# Recognition of a propanediol utilization protein by a helical minibinder

A phenylalanine on one of the target's strands offered a binder two kinds of contact: an aromatic ring to pack against and a backbone capable of hydrogen bonding. It lay in a largely nonpolar site, bordered by loops, on a propanediol utilization protein from Gammaproteobacteria.

Target sequence, possibly one domain of the protein: MSTVQPAFSIDIEFTGANKNGVSKSGKPYWVLGAFAHLPGIKHPQMYELFTMDPAALKAPGTYRVPLISSIKEGRLSFEPDLSAAVAAPAPQAGRAA

Starting minibinder, 80 residues: SNDVLERMNAFDLMAVMFEGIMLGGLNPEEAKEAFLRKLKERGVDPEDLAKLMEMLGMSPEEFQEMFDWLMEQYRKMLNQ

Predicted complex (target, then binder):
């Protein structure tokens, strides 16, 4: 069982450049084109977000997205929680802090 | 080893960095040592860190700023 710990948030800009397909089990999926604004890094990091939930699709724009931490096979990972994403102004000055 | 470098994204690097911080506490030298150890466990030797940062478009200064930010987040978690 993964352990969920308190997360911090980052700003993610969704470009609208999405891909979609059908999984091996026959369910639709989407890969959302995005740029993540990670702490300390001035240049946005290109990132693709996978979801199988059509309700998680985001209109192009910038969102403040909480990160969920989990432990998988003894390794910590962060995953954006798209369901808790809140629309945010476009980042112009070090908002990742 | 090159396979791991191509698969590791900036979120993965941030997670390894935070893991190192949790293991080293608020001691930056201990946290850095733990970070390098956990990075190696994921298949990235310490001498390949610069290559990973280049692939992610991350300067050494940006790496340090992310590290400092994560240290502060961990400190806040410990103090609540």
């Amino acid at each position: 069982m993964s352990t969920v710990q308190p997360a911090f948030s980052i700003d993610i800009e969704f470009t609208g450049a999405n891909k979609n397909g059908v999984s091996k089990s026959g369910k639709p999926y989407w890969v959302l084109g995005a740029f993540a604004h990670l702490p300390g890094i001035k240049h946005p990091q290109m990132y693709e977000l996978f979801t199988m939930d059509p309700a998680a699709l985001k209109a192009p724009g910038t969102y403040r997205v909480p990160l969920i931490s989990s432990i998988k096979e003894g390794r910590l990972s962060f995953e954006p929680d798209l369901s808790a994403a809140v629309a945010a102004p476009a980042p112009q000055a070090g908002r990742a802090a | 080893s090159n396979d791991v470098l191509e698969r590791m994204n900036a979120f993965d690097l941030m997670a390894v960095m935070f893991e190192g911080i949790m293991l080293g506490g608020l001691n930056p030298e201990e946290a850095k040592e733990a970070f390098l150890r956990k990075l190696k466990e994921r298949g990235v030797d310490p001498e390949d860190l610069a290559k990973l940062m280049e692939m992610l478009g991350m300067s050494p200064e940006e790496f340090q700023e992310m590290f400092d930010w994560l240290m502060e987040q961990y400190r806040k978690m410990l103090n609540q």

Structures and binding effects alike were computed rather than measured, with a model scoring each interface.

At the outset, the binder's helix 2 lay against the target's F78 and neighboring strand residues, while helix 5 covered the target's F8 and the loop from L38 to K42. Each mutant was made from, and compared with, the best design so far, called the template. Edited positions always belong to the binder.

## Mutant 1: E62→D

E62→D was predicted to be neutral, and the starting design remained the template. In helix 5, E62 had packed against the target's G40 and I41 and hydrogen-bonded to the backbone of K42. Aspartate, one methylene shorter, retained only the G40 contact. The lost hydrogen bond apparently contributed little, as is common where water competes for polar groups.

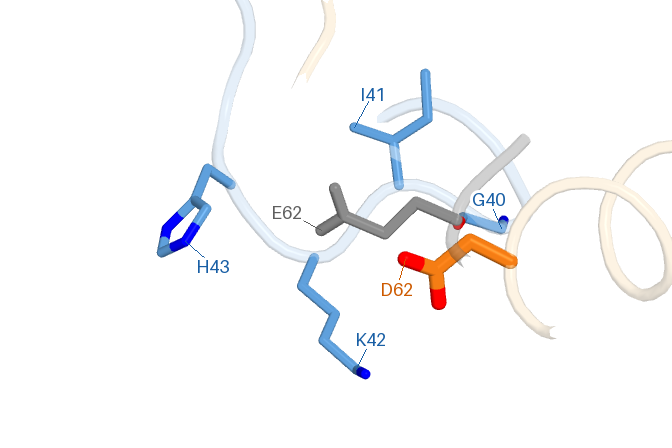
E62→D beside the target's G40, I41, K42 and H43, with the old side chain in gray, the new one in orange and target residues in blue. The close-ups each come from a single predicted structure, whose polar contacts are dashed; the description keeps to bonds found in a majority of the models.

## Mutant 2: F18→M

F18→M was expected to enhance affinity and became the template. Methionine at this helix 2 position preserved the ring's packing on the target's L76 and F78 and also reached P6. Nearby, the binder's E19 gained a hydrogen bond to the target's L76 backbone, and the binder's M22 and M77 met the target's P6 and V4, respectively. A slender, flexible side chain may have let the helix settle more closely.

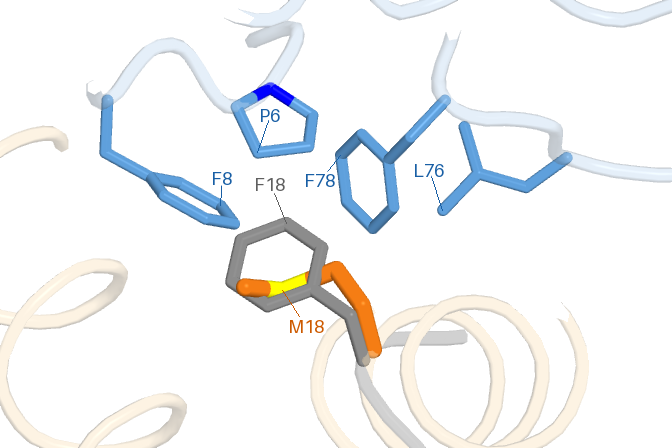
F18→M with the target's P6, F8, L76 and F78.

## Mutant 3: E41→Y + M66→Q + Y74→T + M77→F

E41→Y + M66→Q + Y74→T + M77→F was inferior by the score and was discarded. In helix 5, M66 had packed on the target's L38, P39 and I41, whereas glutamine offered only a hydrogen bond to the P39 backbone. T74 lost the tyrosine's hydrogen bond to the target's S2, F77 added a contact with the target's Q5, and position 41 in helix 3 still just grazed the target's R75. The loss of nonpolar packing at position 66 was a plausible cause, though no edit was tested alone.

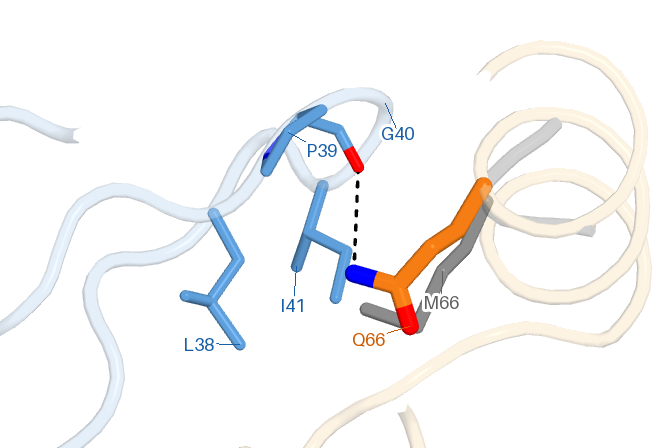
M66→Q against the target's L38, P39, G40 and I41.

## Mutant 4: A15→E

A15→E was predicted to boost binding and was carried forward. Alanine in helix 2 had touched the target's L76 and F78. Glutamate lay along S77 and F78 and formed a hydrogen bond to the F78 backbone. A carboxylate is a good acceptor for an exposed backbone NH, so the benefit probably came from adding a polar anchor while keeping the packing.

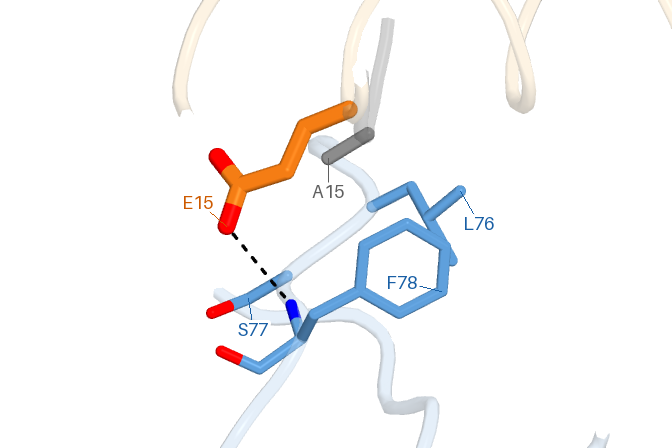
A15→E beside the target's L76, S77 and F78.

## Mutant 5: M14→I

M14→I was predicted to be strongly deleterious, and the template was kept. From helix 2, M14 had bridged the target's F8, L38, P39 and F78. The mutant could not be docked with confidence, so its contacts were unknown. Isoleucine is also hydrophobic, but it is shorter and branches next to the backbone, a shape that may have fitted this space poorly.

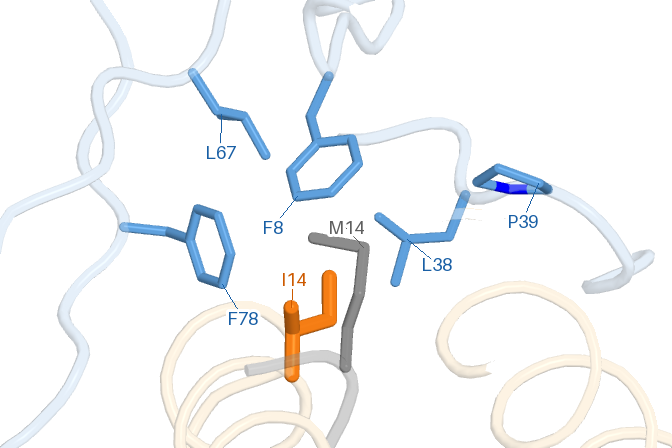
M14→I with the target's F8, L38, P39, L67 and F78.

## Mutant 6: F11→Y + M14→F

The helix 2 pair F11→Y + M14→F was far inferior by the score and was dropped. F11 had packed on the target's Y47, L67 and F78, while tyrosine packed on I10 and Y47 and hydrogen-bonded to the F78 backbone. F14 kept the target's L38 and P39 but exchanged F8 and F78 for I10 and L67. The binder's M66 and W69 also lost contacts, hinting that the rigid ring at position 14 disturbed its neighbors, although the tyrosine could have shared the blame.

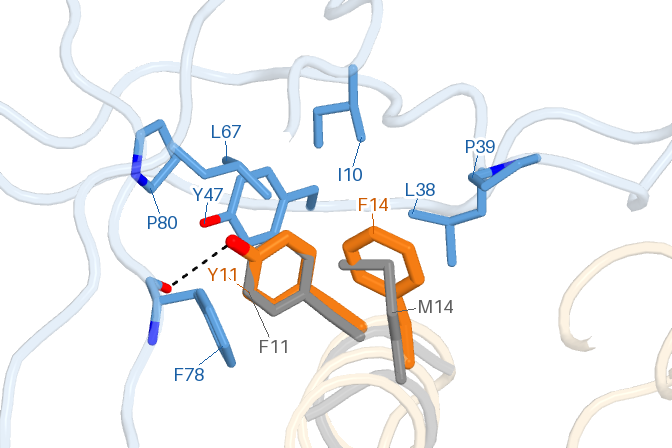
F11→Y + M14→F among the target's I10, L38, P39, Y47, L67, F78 and P80.

## Mutant 7: E15→A + E62→G + Q64→E + W69→Q

E15→A + E62→G + Q64→E + W69→Q was expected to reduce affinity, leaving the template in place. Alanine gave up the target's S77 and the hydrogen bond to the F78 backbone. In helix 5, G62 only brushed the target's G40, Q69 kept the target's P39 but lost F8, and position 64 had no stable contact either way. Reversing the favorable edit of mutant 4 probably accounted for at least part of the decline.

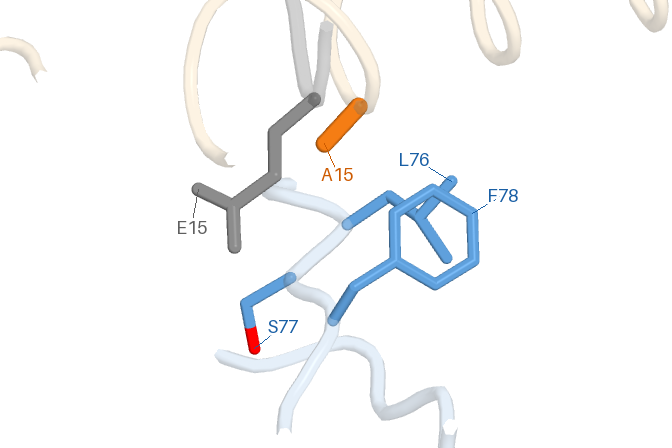
E15→A near the target's L76, S77 and F78.

## Mutant 8: M18→L

M18→L was predicted to diminish binding sharply and was not retained. Methionine had rested on the target's L76 and F78, but leucine yielded no reliable model of the complex. Since phenylalanine had also been accommodated here, neither size nor hydrophobicity explained the result. Leucine's forked end may have fitted less well than either a flat ring or an unbranched chain.

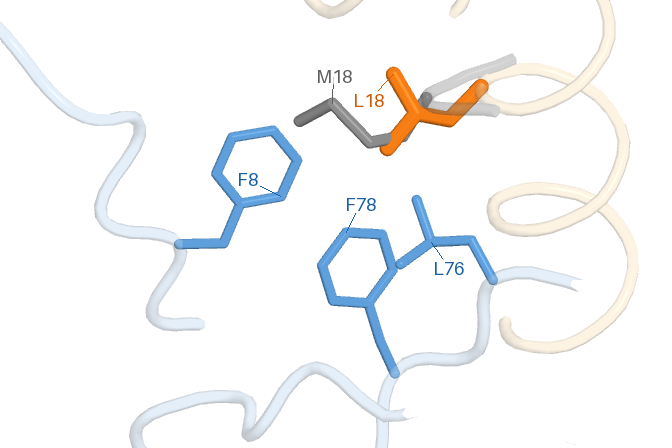
M18→L with the target's F8, L76 and F78.

## Mutant 9: D3→E + E62→G

D3→E + E62→G was superior by the score and became the template. Position 3, in helix 1, made no lasting target contact before or after. Glycine gave up the packing and hydrogen bond of E62 and only skimmed the target's P39 and G40. Contacts shifted along helix 2, where M18 gained the target's F8 and M14 lost the target's P39. These exchanges did not clearly explain the gain, but they again suggested that the glutamate at position 62 was dispensable.

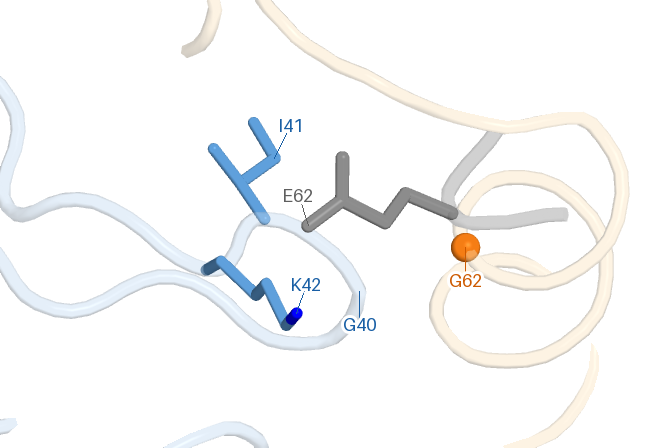
E62→G beside the target's G40, I41 and K42.

## Mutant 10: V4→I

V4→I was expected to leave affinity essentially unchanged and was not adopted. Neither side chain at this helix 1 position engaged the target, so the extra methyl group had little to offer. The binder's M14 lost contact with the target's F8, without evident cost.

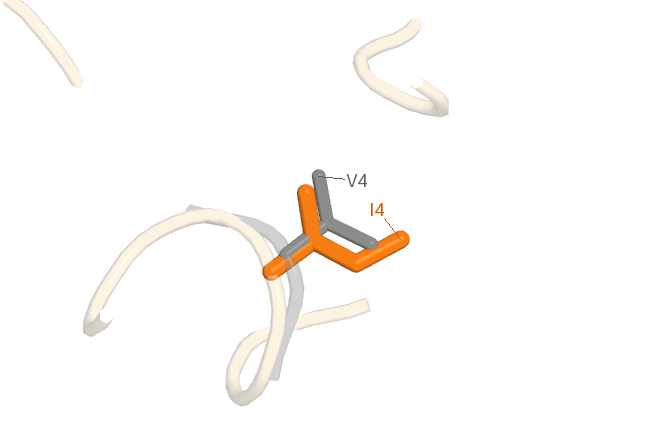
V4→I, with no target residue close enough to be drawn.

## Mutant 11: W69→F

By the score, W69→F was comparable to the template, which therefore stayed. Phenylalanine in helix 5 packed on the target's F8 and P39, as tryptophan had. Aromatic faces suit both phenyl and proline rings, and one ring appeared to be enough here.

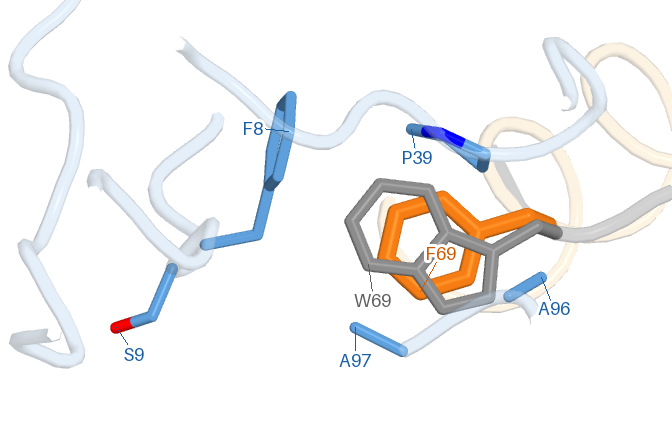
W69→F with the target's F8, S9, P39, A96 and A97.

## Mutant 12: L56→I

L56→I was predicted to be neutral, so the template was unchanged. From helix 4, both isomers made only glancing contact with the target's I41 and Q45. At the margin of the interface, the position of the branch seemed to matter little.

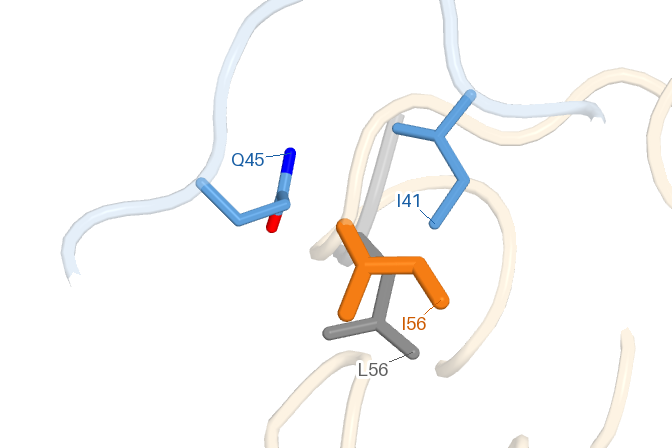
L56→I near the target's I41 and Q45.

## Mutant 13: F11→H + E33→K + M55→K + L56→I

F11→H + E33→K + M55→K + L56→I was predicted to be beneficial and was taken as the template. F11 had packed on the target's I10, A36, L38 and Y47. Histidine packed on Y47 and F78 and hydrogen-bonded to both the Y47 side chain and the F78 backbone, partners that suit a compact ring with two nitrogens. Positions 33 and 55, in helices 3 and 4, stayed clear of the target, and I56 remained marginal. Histidine was thus the likeliest contributor, but it was not isolated, and the lysines also changed the binder's charge.

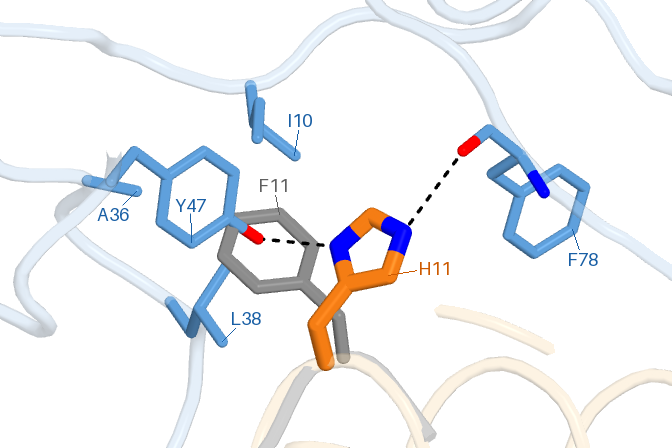
F11→H among the target's I10, A36, L38, Y47 and F78.

## Mutant 14: V4→I + E15→A + V44→I + G62→S

V4→I + E15→A + V44→I + G62→S was expected to reduce affinity greatly and was set aside. Alanine again lost the target's S77 and the hydrogen bond to the F78 backbone. S62 gained a hydrogen bond to the target's G40 backbone, while position 4 and loop position 44 remained out of contact. Losing the anchor at position 15 probably mattered, though the other edits may have deepened the decline.

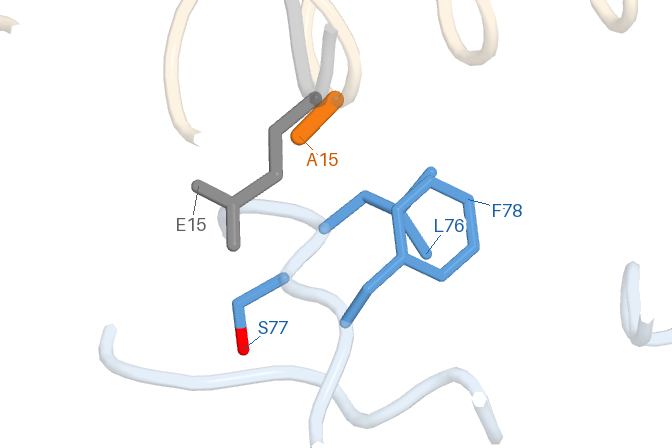
E15→A alongside the target's L76, S77 and F78.

## Mutant 15: E15→D

E15→D was predicted to have little effect on binding, and the template kept its glutamate. Aspartate preserved the packing on the target's S77 and F78 and the hydrogen bond to the F78 backbone, although the binder's M18 and E19 each lost an interaction with the target's L76. The carboxylate appeared to count for more than the length of its linker.

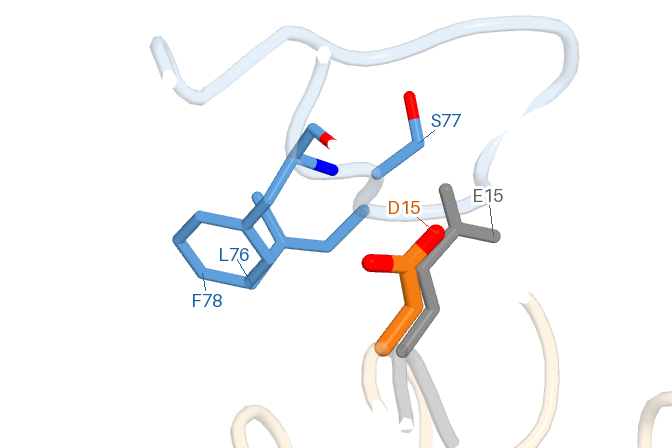
E15→D beside the target's L76, S77 and F78.

## Mutant 16: E19→Q

E19→Q was neither superior nor inferior by the score and was not carried forward. E19 in helix 2 had packed on the target's L76 and hydrogen-bonded to its backbone. Glutamine did both, and added packing on R75 and a hydrogen bond to the G74 backbone. These extra contacts may have merely offset the loss of a negative charge near the target's R75.

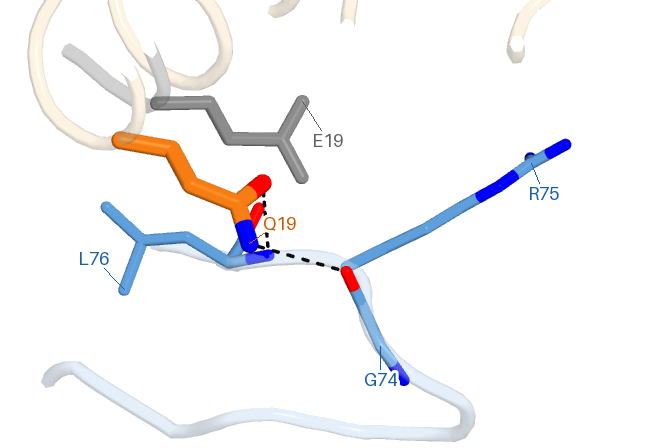
E19→Q with the target's G74, R75 and L76.

## The final design

Mutant 13 was the best design overall, with a confidently modelled interface and a score far superior to that of the start. It carried D3→E + F11→H + A15→E + F18→M + E33→K + M55→K + L56→I + E62→G.

Final sequence: SNEVLERMNAHDLMEVMMEGIMLGGLNPEEAKKAFLRKLKERGVDPEDLAKLMEKIGMSPEGFQEMFDWLMEQYRKMLNQ

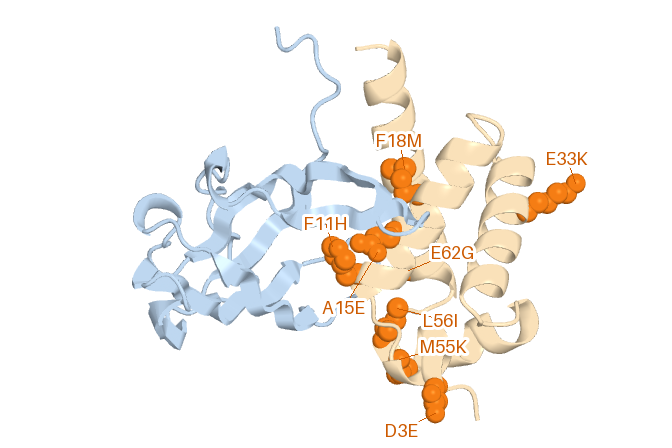
The final complex, with the target in pale blue, the binder in pale orange and side chains that differ from the start as orange spheres.

## What the target asked of a binder

The predictions favored a helix 2 that combined flexible nonpolar packing with hydrogen bonds to the target's strands. They preferred methionine at binder position 14, against the target's L38, and at position 18, against the target's F8, L76 and F78. Position 15 called for glutamate or aspartate to engage the target's F78 backbone, and position 19 accepted glutamate or glutamine at the L76 backbone. Histidine at position 11, linking the target's Y47 and F78, was favored as part of a combination.

In helix 5, the models supported an aromatic residue at position 69 over the target's F8 and P39 and, more tentatively, methionine at position 66 against the target's P39 and I41. Position 62 needed no hydrogen bond to the target's loop.

The clearest things to avoid were isoleucine at position 14 and leucine at position 18, both seemingly conservative edits that were predicted to be very costly. Alanine at position 15 was also disfavored. Phenylalanine at 14 and glutamine at 66 or 69 were suspect, having appeared only in combinations that were inferior by the score.